Nanobody design against a Pseudomonas DUF2591 domain-containing protein

Target, the DUF2591 domain-containing protein from Pseudomonas: MMRYQTVELNDLEGWWLDYVIAGEVCEYGTNVSWRPGGYGADLTISVRKGPWKKFSPSTLWADAGPLIEEFRISLKHFDQGGWEASLESGESFTHHFPLIAAMKVLAMSKDKDGFQIQMYS

Starting nanobody (VHH), numbered sequentially like the target: EVQLVESGGGLVQPGGSLRLSCAASGRSISSYHMGWFRQAPGQEREFVALIHRFRGRTDYSDSAKGRFTISRDNAKNTVYLQMNSLKPEDTGVYFCAALKSFVSPPDYWGQGTQVTVSS

All structures here are computed, and every statement about binding is a prediction from the modeled interface, not a measurement.

Step 1. H52R and F54H change two CDR2 residues of the starting nanobody. His52 hydrogen-bonds to the backbone of target Glu24 and rests against target Phe71, while Phe54 lies against target Phe71 and Leu106. The pair is predicted to boost binding greatly and becomes the working design. Arg52 now hydrogen-bonds to the target backbone at Val25 and Cys26, and His54 bonds to the backbone of target Glu70 while touching that residue and Phe71. Binder Arg27 and Tyr32 lose their links to target Asp111. Arginine's reach may suit the carbonyls where the target's helix gives way to a loop, and histidine keeps a flat ring while adding a polar group, but neither substitution can be credited alone.

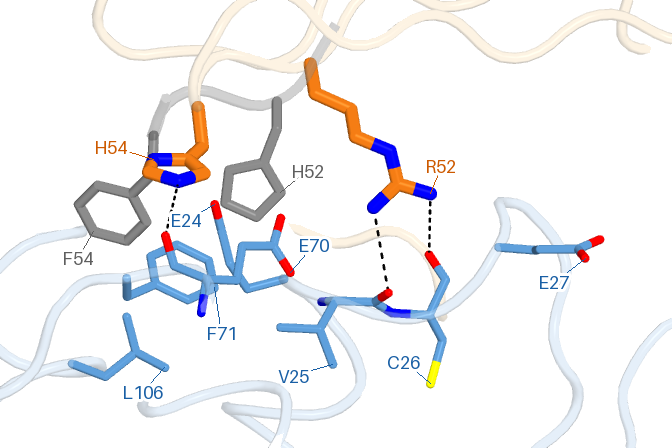
H52R and F54H near target Glu24, Val25, Cys26, Glu70, Phe71 and Leu106, with old side chains in gray, new ones in orange and target residues in blue. Only one of the repeated predictions is pictured each time, with dashes for its possible hydrogen bonds; only those that persist from model to model count as bonds in the text.

Step 2. R53D in CDR2 is combined with S101Y in CDR3. Arg53 forms a salt bridge with target Glu24 and a hydrogen bond to the backbone of target Lys110, whereas Ser101 only grazes target Gly23. Together they are predicted to diminish binding severely, so the working design stands. The model cannot place this nanobody reliably, which leaves no new contacts to interpret. Aspartate may be repelled by target Glu24, and tyrosine may be too large for a spot so near the target's helix.

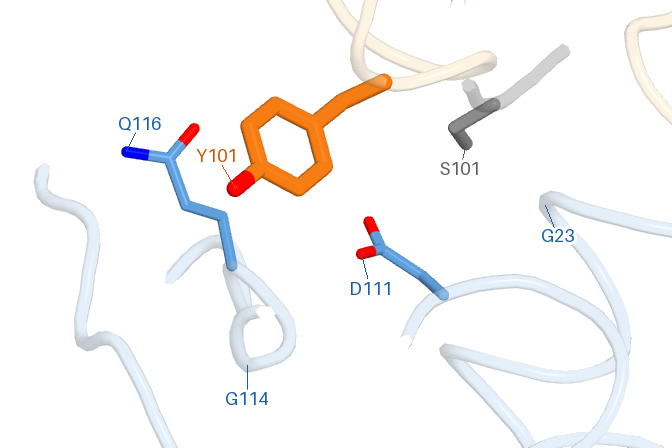
S101Y with target Gly23, Asp111, Gly114 and Gln116.

Step 3. R55G removes a CDR2 side chain that sits near the like charge of target Arg72. V103I enlarges a CDR3 residue nestled among target Tyr19, Ala22, Gly23, Thr30 and Val32. Predicted binding is sharply diminished, and both are discarded. Gly55 has no stable contact, Ile103 touches the same five residues as valine did, and the salt bridge from binder Lys100 to target Asp111 disappears. These contacts do not readily explain so large a drop. Glycine may loosen CDR2, or the larger beta-branched side chain may fit awkwardly.

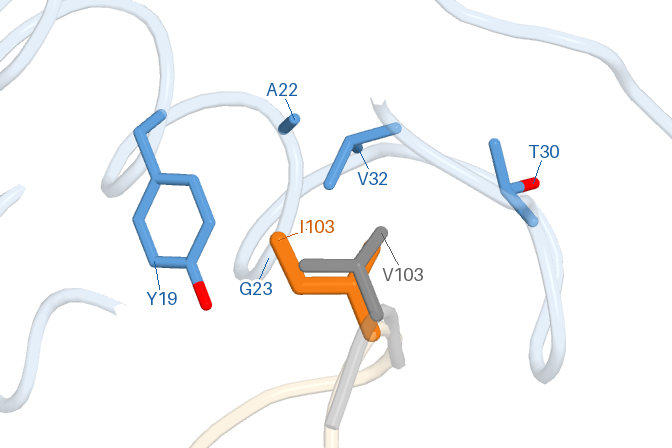
V103I among target Tyr19, Ala22, Gly23, Thr30 and Val32.

Step 4. F102V and V103L alter neighboring CDR3 residues. Phe102 makes main-chain hydrogen bonds with target Gly23 and Gly29 and spreads over target Gly23, Glu24, Cys26, Glu27 and Tyr28. Val103 occupies the patch between target Tyr19 and Val32. This combination is predicted to boost binding and becomes the working design. Val102 keeps the bond to Gly23 and a smaller footprint on Gly23, Cys26 and Tyr28, while Leu103 retains all of valine's partners. A smaller residue at 102 may let the loop settle, and leucine may fill the largely nonpolar patch better, although their contributions cannot be separated.

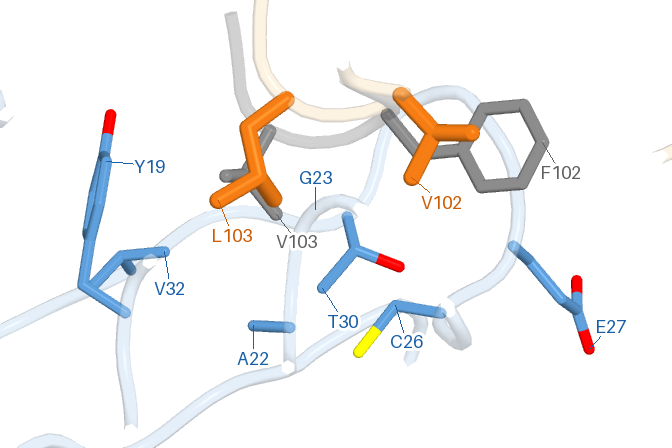
F102V and V103L beside target Tyr19, Ala22, Gly23, Cys26, Glu27, Thr30 and Val32.

Step 5. S104I replaces a CDR3 serine that makes only glancing contact with target Tyr28. The substitution is predicted to boost binding and joins the working design. Ile104 lies against Tyr4 and Gln116, both on target strands, and binder Ser101 now sits against target Gly23. The likely reason is that isoleucine covers an aromatic ring and the carbon portion of a glutamine, surface that a small polar serine leaves mostly unused.

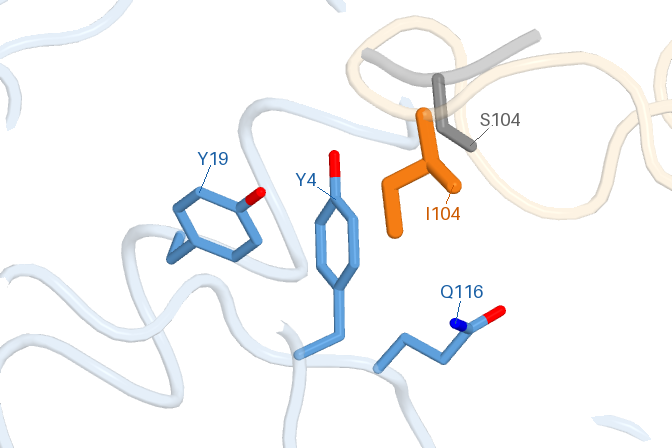
S104I with target Tyr4, Tyr19 and Gln116.

Step 6. L50M and R53L both fall in CDR2. Leu50 brushes target Tyr28. In the current model, Arg53 pairs with target Glu24 and hydrogen-bonds to the target backbone at Leu106, Ala107 and Met108. The two substitutions are predicted to diminish binding and are not kept. Met50 makes fuller contact with Tyr28, but Leu53 merely leans on target Lys110. Arginine seems well matched to an acid lying beside the carbonyls at the end of a helix, and leucine can bond to neither. That loss plausibly outweighs anything methionine adds.

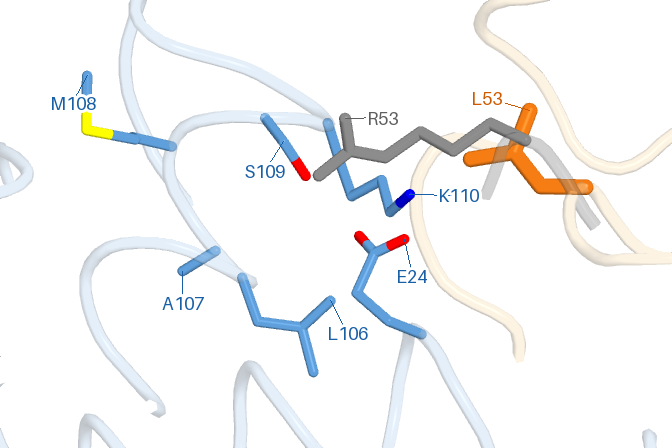
R53L near target Glu24 and the stretch from Leu106 to Lys110.

Step 7. Y32W enlarges a CDR1 aromatic residue that lightly touches target Asp111 and Asp113. Predicted binding is essentially unchanged, and the working design keeps tyrosine. Trp32 finds no lasting partner, though binder Arg53 gains a salt bridge to target Asp111. This position appears to lie at the rim of the interface, where a larger ring has little to cover.

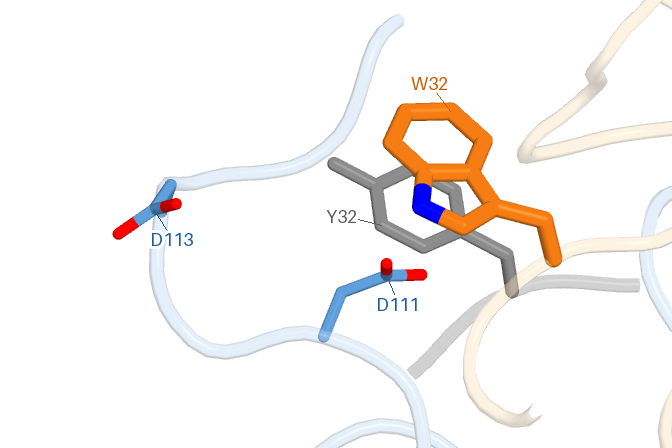
Y32W with target Asp111 and Asp113.

Step 8. D107Y replaces a CDR3 aspartate that just reaches target Gln116. It is predicted to leave binding about where it was and is not adopted. Tyr107 both hydrogen-bonds to Gln116 and rests against it. A bond at the edge of the site may do little more than replace one with water, which could explain why the added contact brings no benefit.

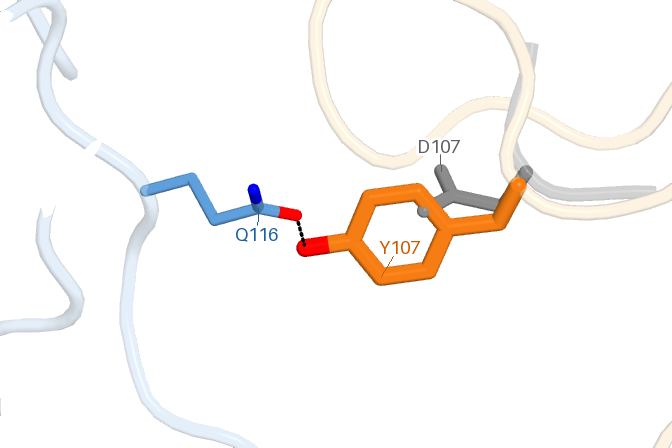
D107Y beside target Gln116.

Step 9. R53E reverses the charge of the CDR2 residue that engages target Glu24 and the Leu106 to Met108 backbone. S101T adds a methyl group to the CDR3 serine lying on target Gly23. The pair is predicted to diminish binding, and the working design stays as it is. Glu53 forms a salt bridge with target Lys110 but sits near the like charge of Glu24, and the backbone bonds are gone. Thr101 adds a hydrogen bond to the Gly23 backbone. Elsewhere, binder Lys100 loses target Asp111, and binder Asp59 comes close to target Glu27. One new ion pair probably cannot repay the lost bonds and the added repulsion.

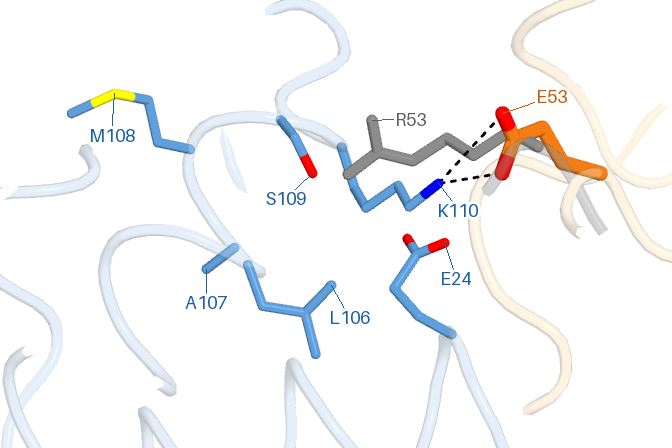
R53E with target Glu24, Leu106, Ala107, Met108, Ser109 and Lys110.

Step 10. R57Y exchanges a CDR2 arginine that has only slight contact with target Glu70. No real change in binding is predicted, so Arg57 remains. Tyr57 lies against Glu70 and hydrogen-bonds to it. The new bond may simply offset the loss of a positive charge near that acid.

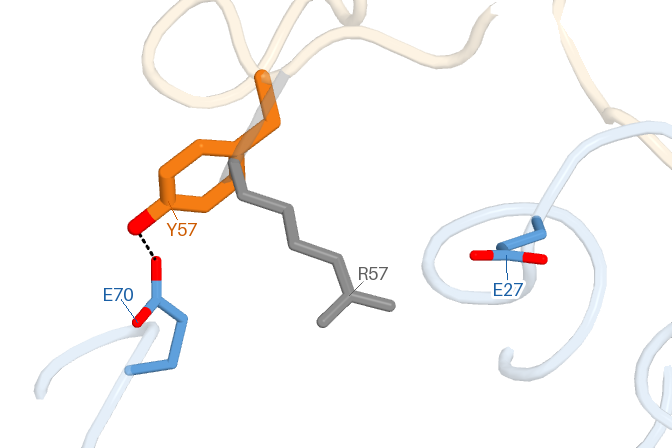
R57Y near target Glu27 and Glu70.

Step 11. Y32H in CDR1 accompanies R53Y in CDR2. Tyr32 skims target Asp111 and Asp113, while Arg53 links target Glu24 to the backbone around target Ala107. Binding is predicted to diminish steeply, and neither is carried forward. His32 has no consistent contact. Tyr53 touches Glu24 and hydrogen-bonds to it, but supplies neither the positive charge nor the backbone bonds. Position 53 is the likelier cause, since position 32 tolerates tryptophan, although histidine could contribute.

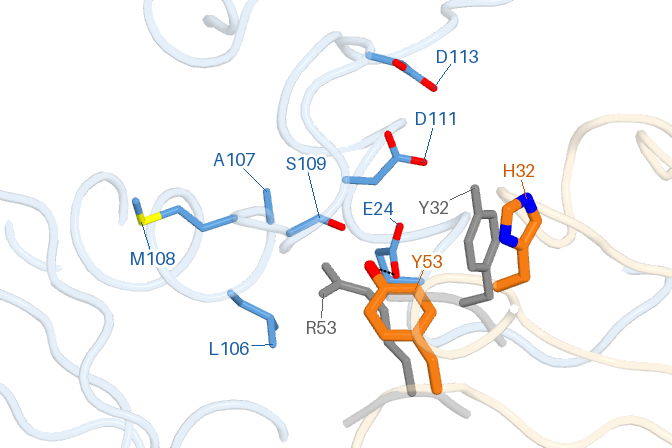
Y32H and R53Y with target Glu24, Leu106 to Ser109, Asp111 and Asp113.

Step 12. D59N neutralizes a CDR2 aspartate that rests against target Glu27. Predicted binding holds level, and the working design retains aspartate. Asn59 keeps that contact and adds a hydrogen bond to the backbone of target Tyr28, while binder Arg27 loses its salt bridge to target Asp113. The gain and loss may cancel, or the charge at 59 may matter little.

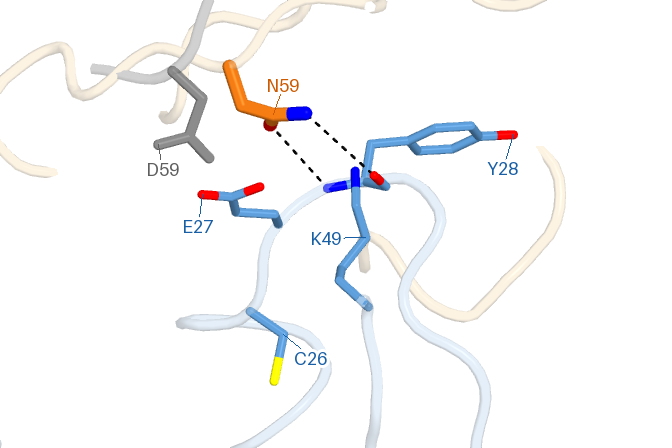
D59N beside target Cys26, Glu27, Tyr28 and Lys49.

Step 13. R53N and D59T place neutral polar residues in CDR2. Arg53 bonds to target Glu24 and the Leu106 to Met108 backbone, and Asp59 touches target Glu27. These substitutions are predicted to diminish binding and are set aside. Asn53 hydrogen-bonds to Glu24 and contacts target Lys110, Thr59 shifts onto target Tyr28, and binder Lys100 loses its salt bridge to target Asp111. Asparagine is uncharged and probably too short to span arginine's partners, though an effect of threonine is not excluded.

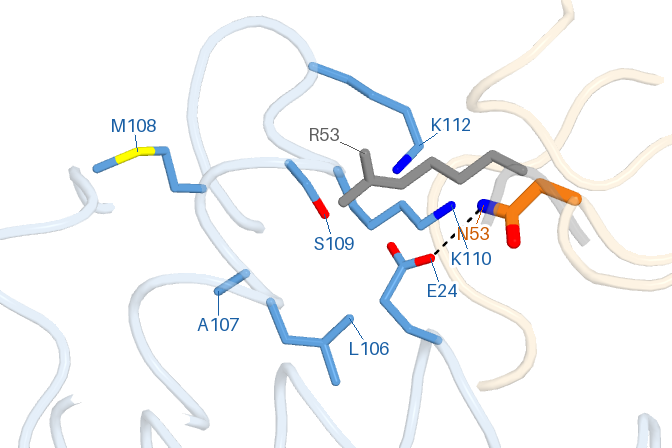
R53N near target Glu24, Leu106 to Lys110, and Lys112.

Step 14. R53W and K100A remove two positive charges. Arg53 in CDR2 pairs with target Glu24 alongside its backbone bonds, and Lys100 in CDR3 pairs with target Asp111. Predicted binding is diminished, leaving the working design in place. Trp53 hydrogen-bonds to Glu24 and lies over target Ser109 and Lys110, while the main chain of Ala100 bonds to Lys110. Neutral contacts seem a poor exchange for two salt bridges to this acidic region, but the cost of each is unknown.

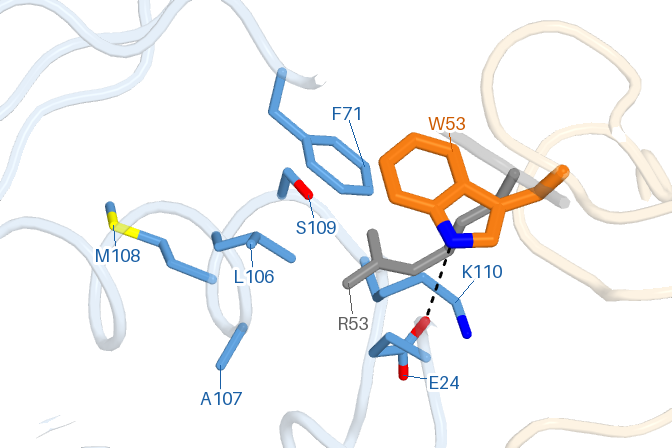
R53W with target Glu24, Phe71 and Leu106 to Lys110.

Step 15. L103Q and P105V both lie in CDR3. Leu103 sits among target Tyr19, Ala22, Gly23 and Val32, and Pro105 has marginal contact with target Tyr4. The pair is predicted to diminish binding heavily and is dropped. Gln103 keeps leucine's neighbors and hydrogen-bonds to the Tyr19 backbone, while Val105 has no persistent contact. Binder Lys100, Ser101 and Ile104 lose their contacts with target Asp111, Gly23 and Gln116, respectively. Burying an amide in a nonpolar patch is probably costly, and the losses along the loop suggest that proline may help hold its shape.

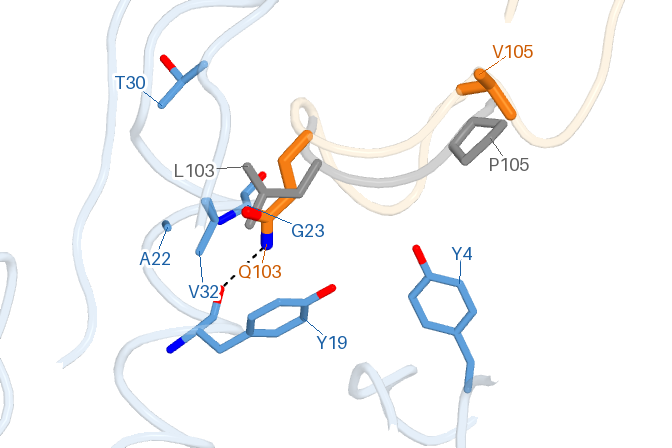
L103Q and P105V near target Tyr4, Tyr19, Ala22, Gly23, Thr30 and Val32.

Step 16. L103H changes only the CDR3 leucine that contacts target Tyr19, Ala22, Gly23 and Val32. It is predicted to diminish binding, so leucine stays. His103 touches the same four residues and adds hydrogen bonds to the Tyr19 and Gly23 backbone. Those bonds apparently do not repay the cost of stripping water from a polar ring and fitting it where leucine sat, a reading consistent with the glutamine result.

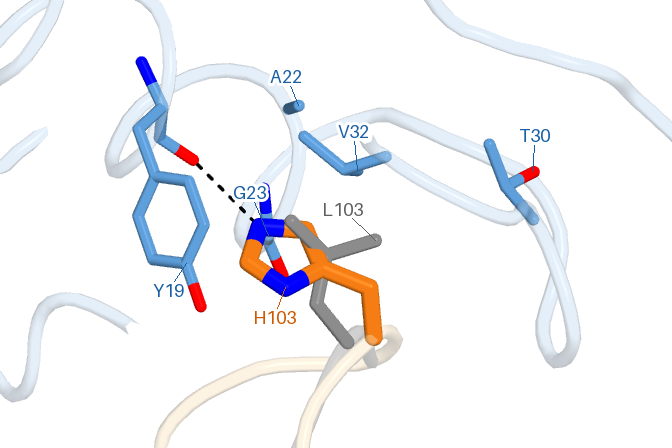
L103H among target Tyr19, Ala22, Gly23, Thr30 and Val32.

The best design overall is the working design from step 5, carrying H52R, F54H, F102V, V103L and S104I. Its interface is modeled with confidence, and it is predicted to bind far more strongly than the starting nanobody.

Final nanobody: EVQLVESGGGLVQPGGSLRLSCAASGRSISSYHMGWFRQAPGQEREFVALIRRHRGRTDYSDSAKGRFTISRDNAKNTVYLQMNSLKPEDTGVYFCAALKSVLIPPDYWGQGTQVTVSS

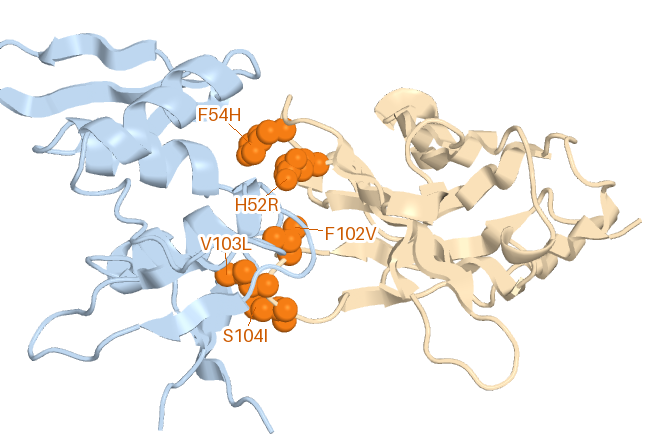
The whole final complex, with the target in pale blue, the binder in pale orange and the side chains that differ from the start as orange spheres.

Against this target, the predictions favor a CDR3 tip of moderately sized nonpolar side chains. Binder Val102 makes a main-chain bond with target Gly23, Leu103 covers the patch formed by target Tyr19, Ala22, Gly23 and Val32, and Ile104 extends the interface to target Tyr4 and Gln116. Of the retained substitutions, only S104I is shown to help on its own. Alongside this tip, binder Phe37, Phe47 and Leu99 surround target Tyr28, although none of them is varied.

In CDR2, the predictions favor long, positively charged hydrogen-bond donors next to a polar ring. Binder Arg52 reaches the backbone of target Cys26, Arg53 joins target Glu24 to the Leu106 to Met108 backbone, and His54 rests on target Phe71 and Leu106. Every design that replaces Arg53 fares worse, though always with a second substitution present. Binder Arg55, which ends up paired with target Glu88, and Lys100, paired with target Asp111, also seem worth keeping on thinner evidence.

The predictions argue against polar residues at binder position 103 and against acidic or neutral ones at 53. They also suggest caution with glycine at 55, a bulky ring at 101 and the removal of Pro105, each seen only in combination. The single substitutions tried at binder positions 32, 57, 59 and 107 bring no predicted gain, even where they add a hydrogen bond.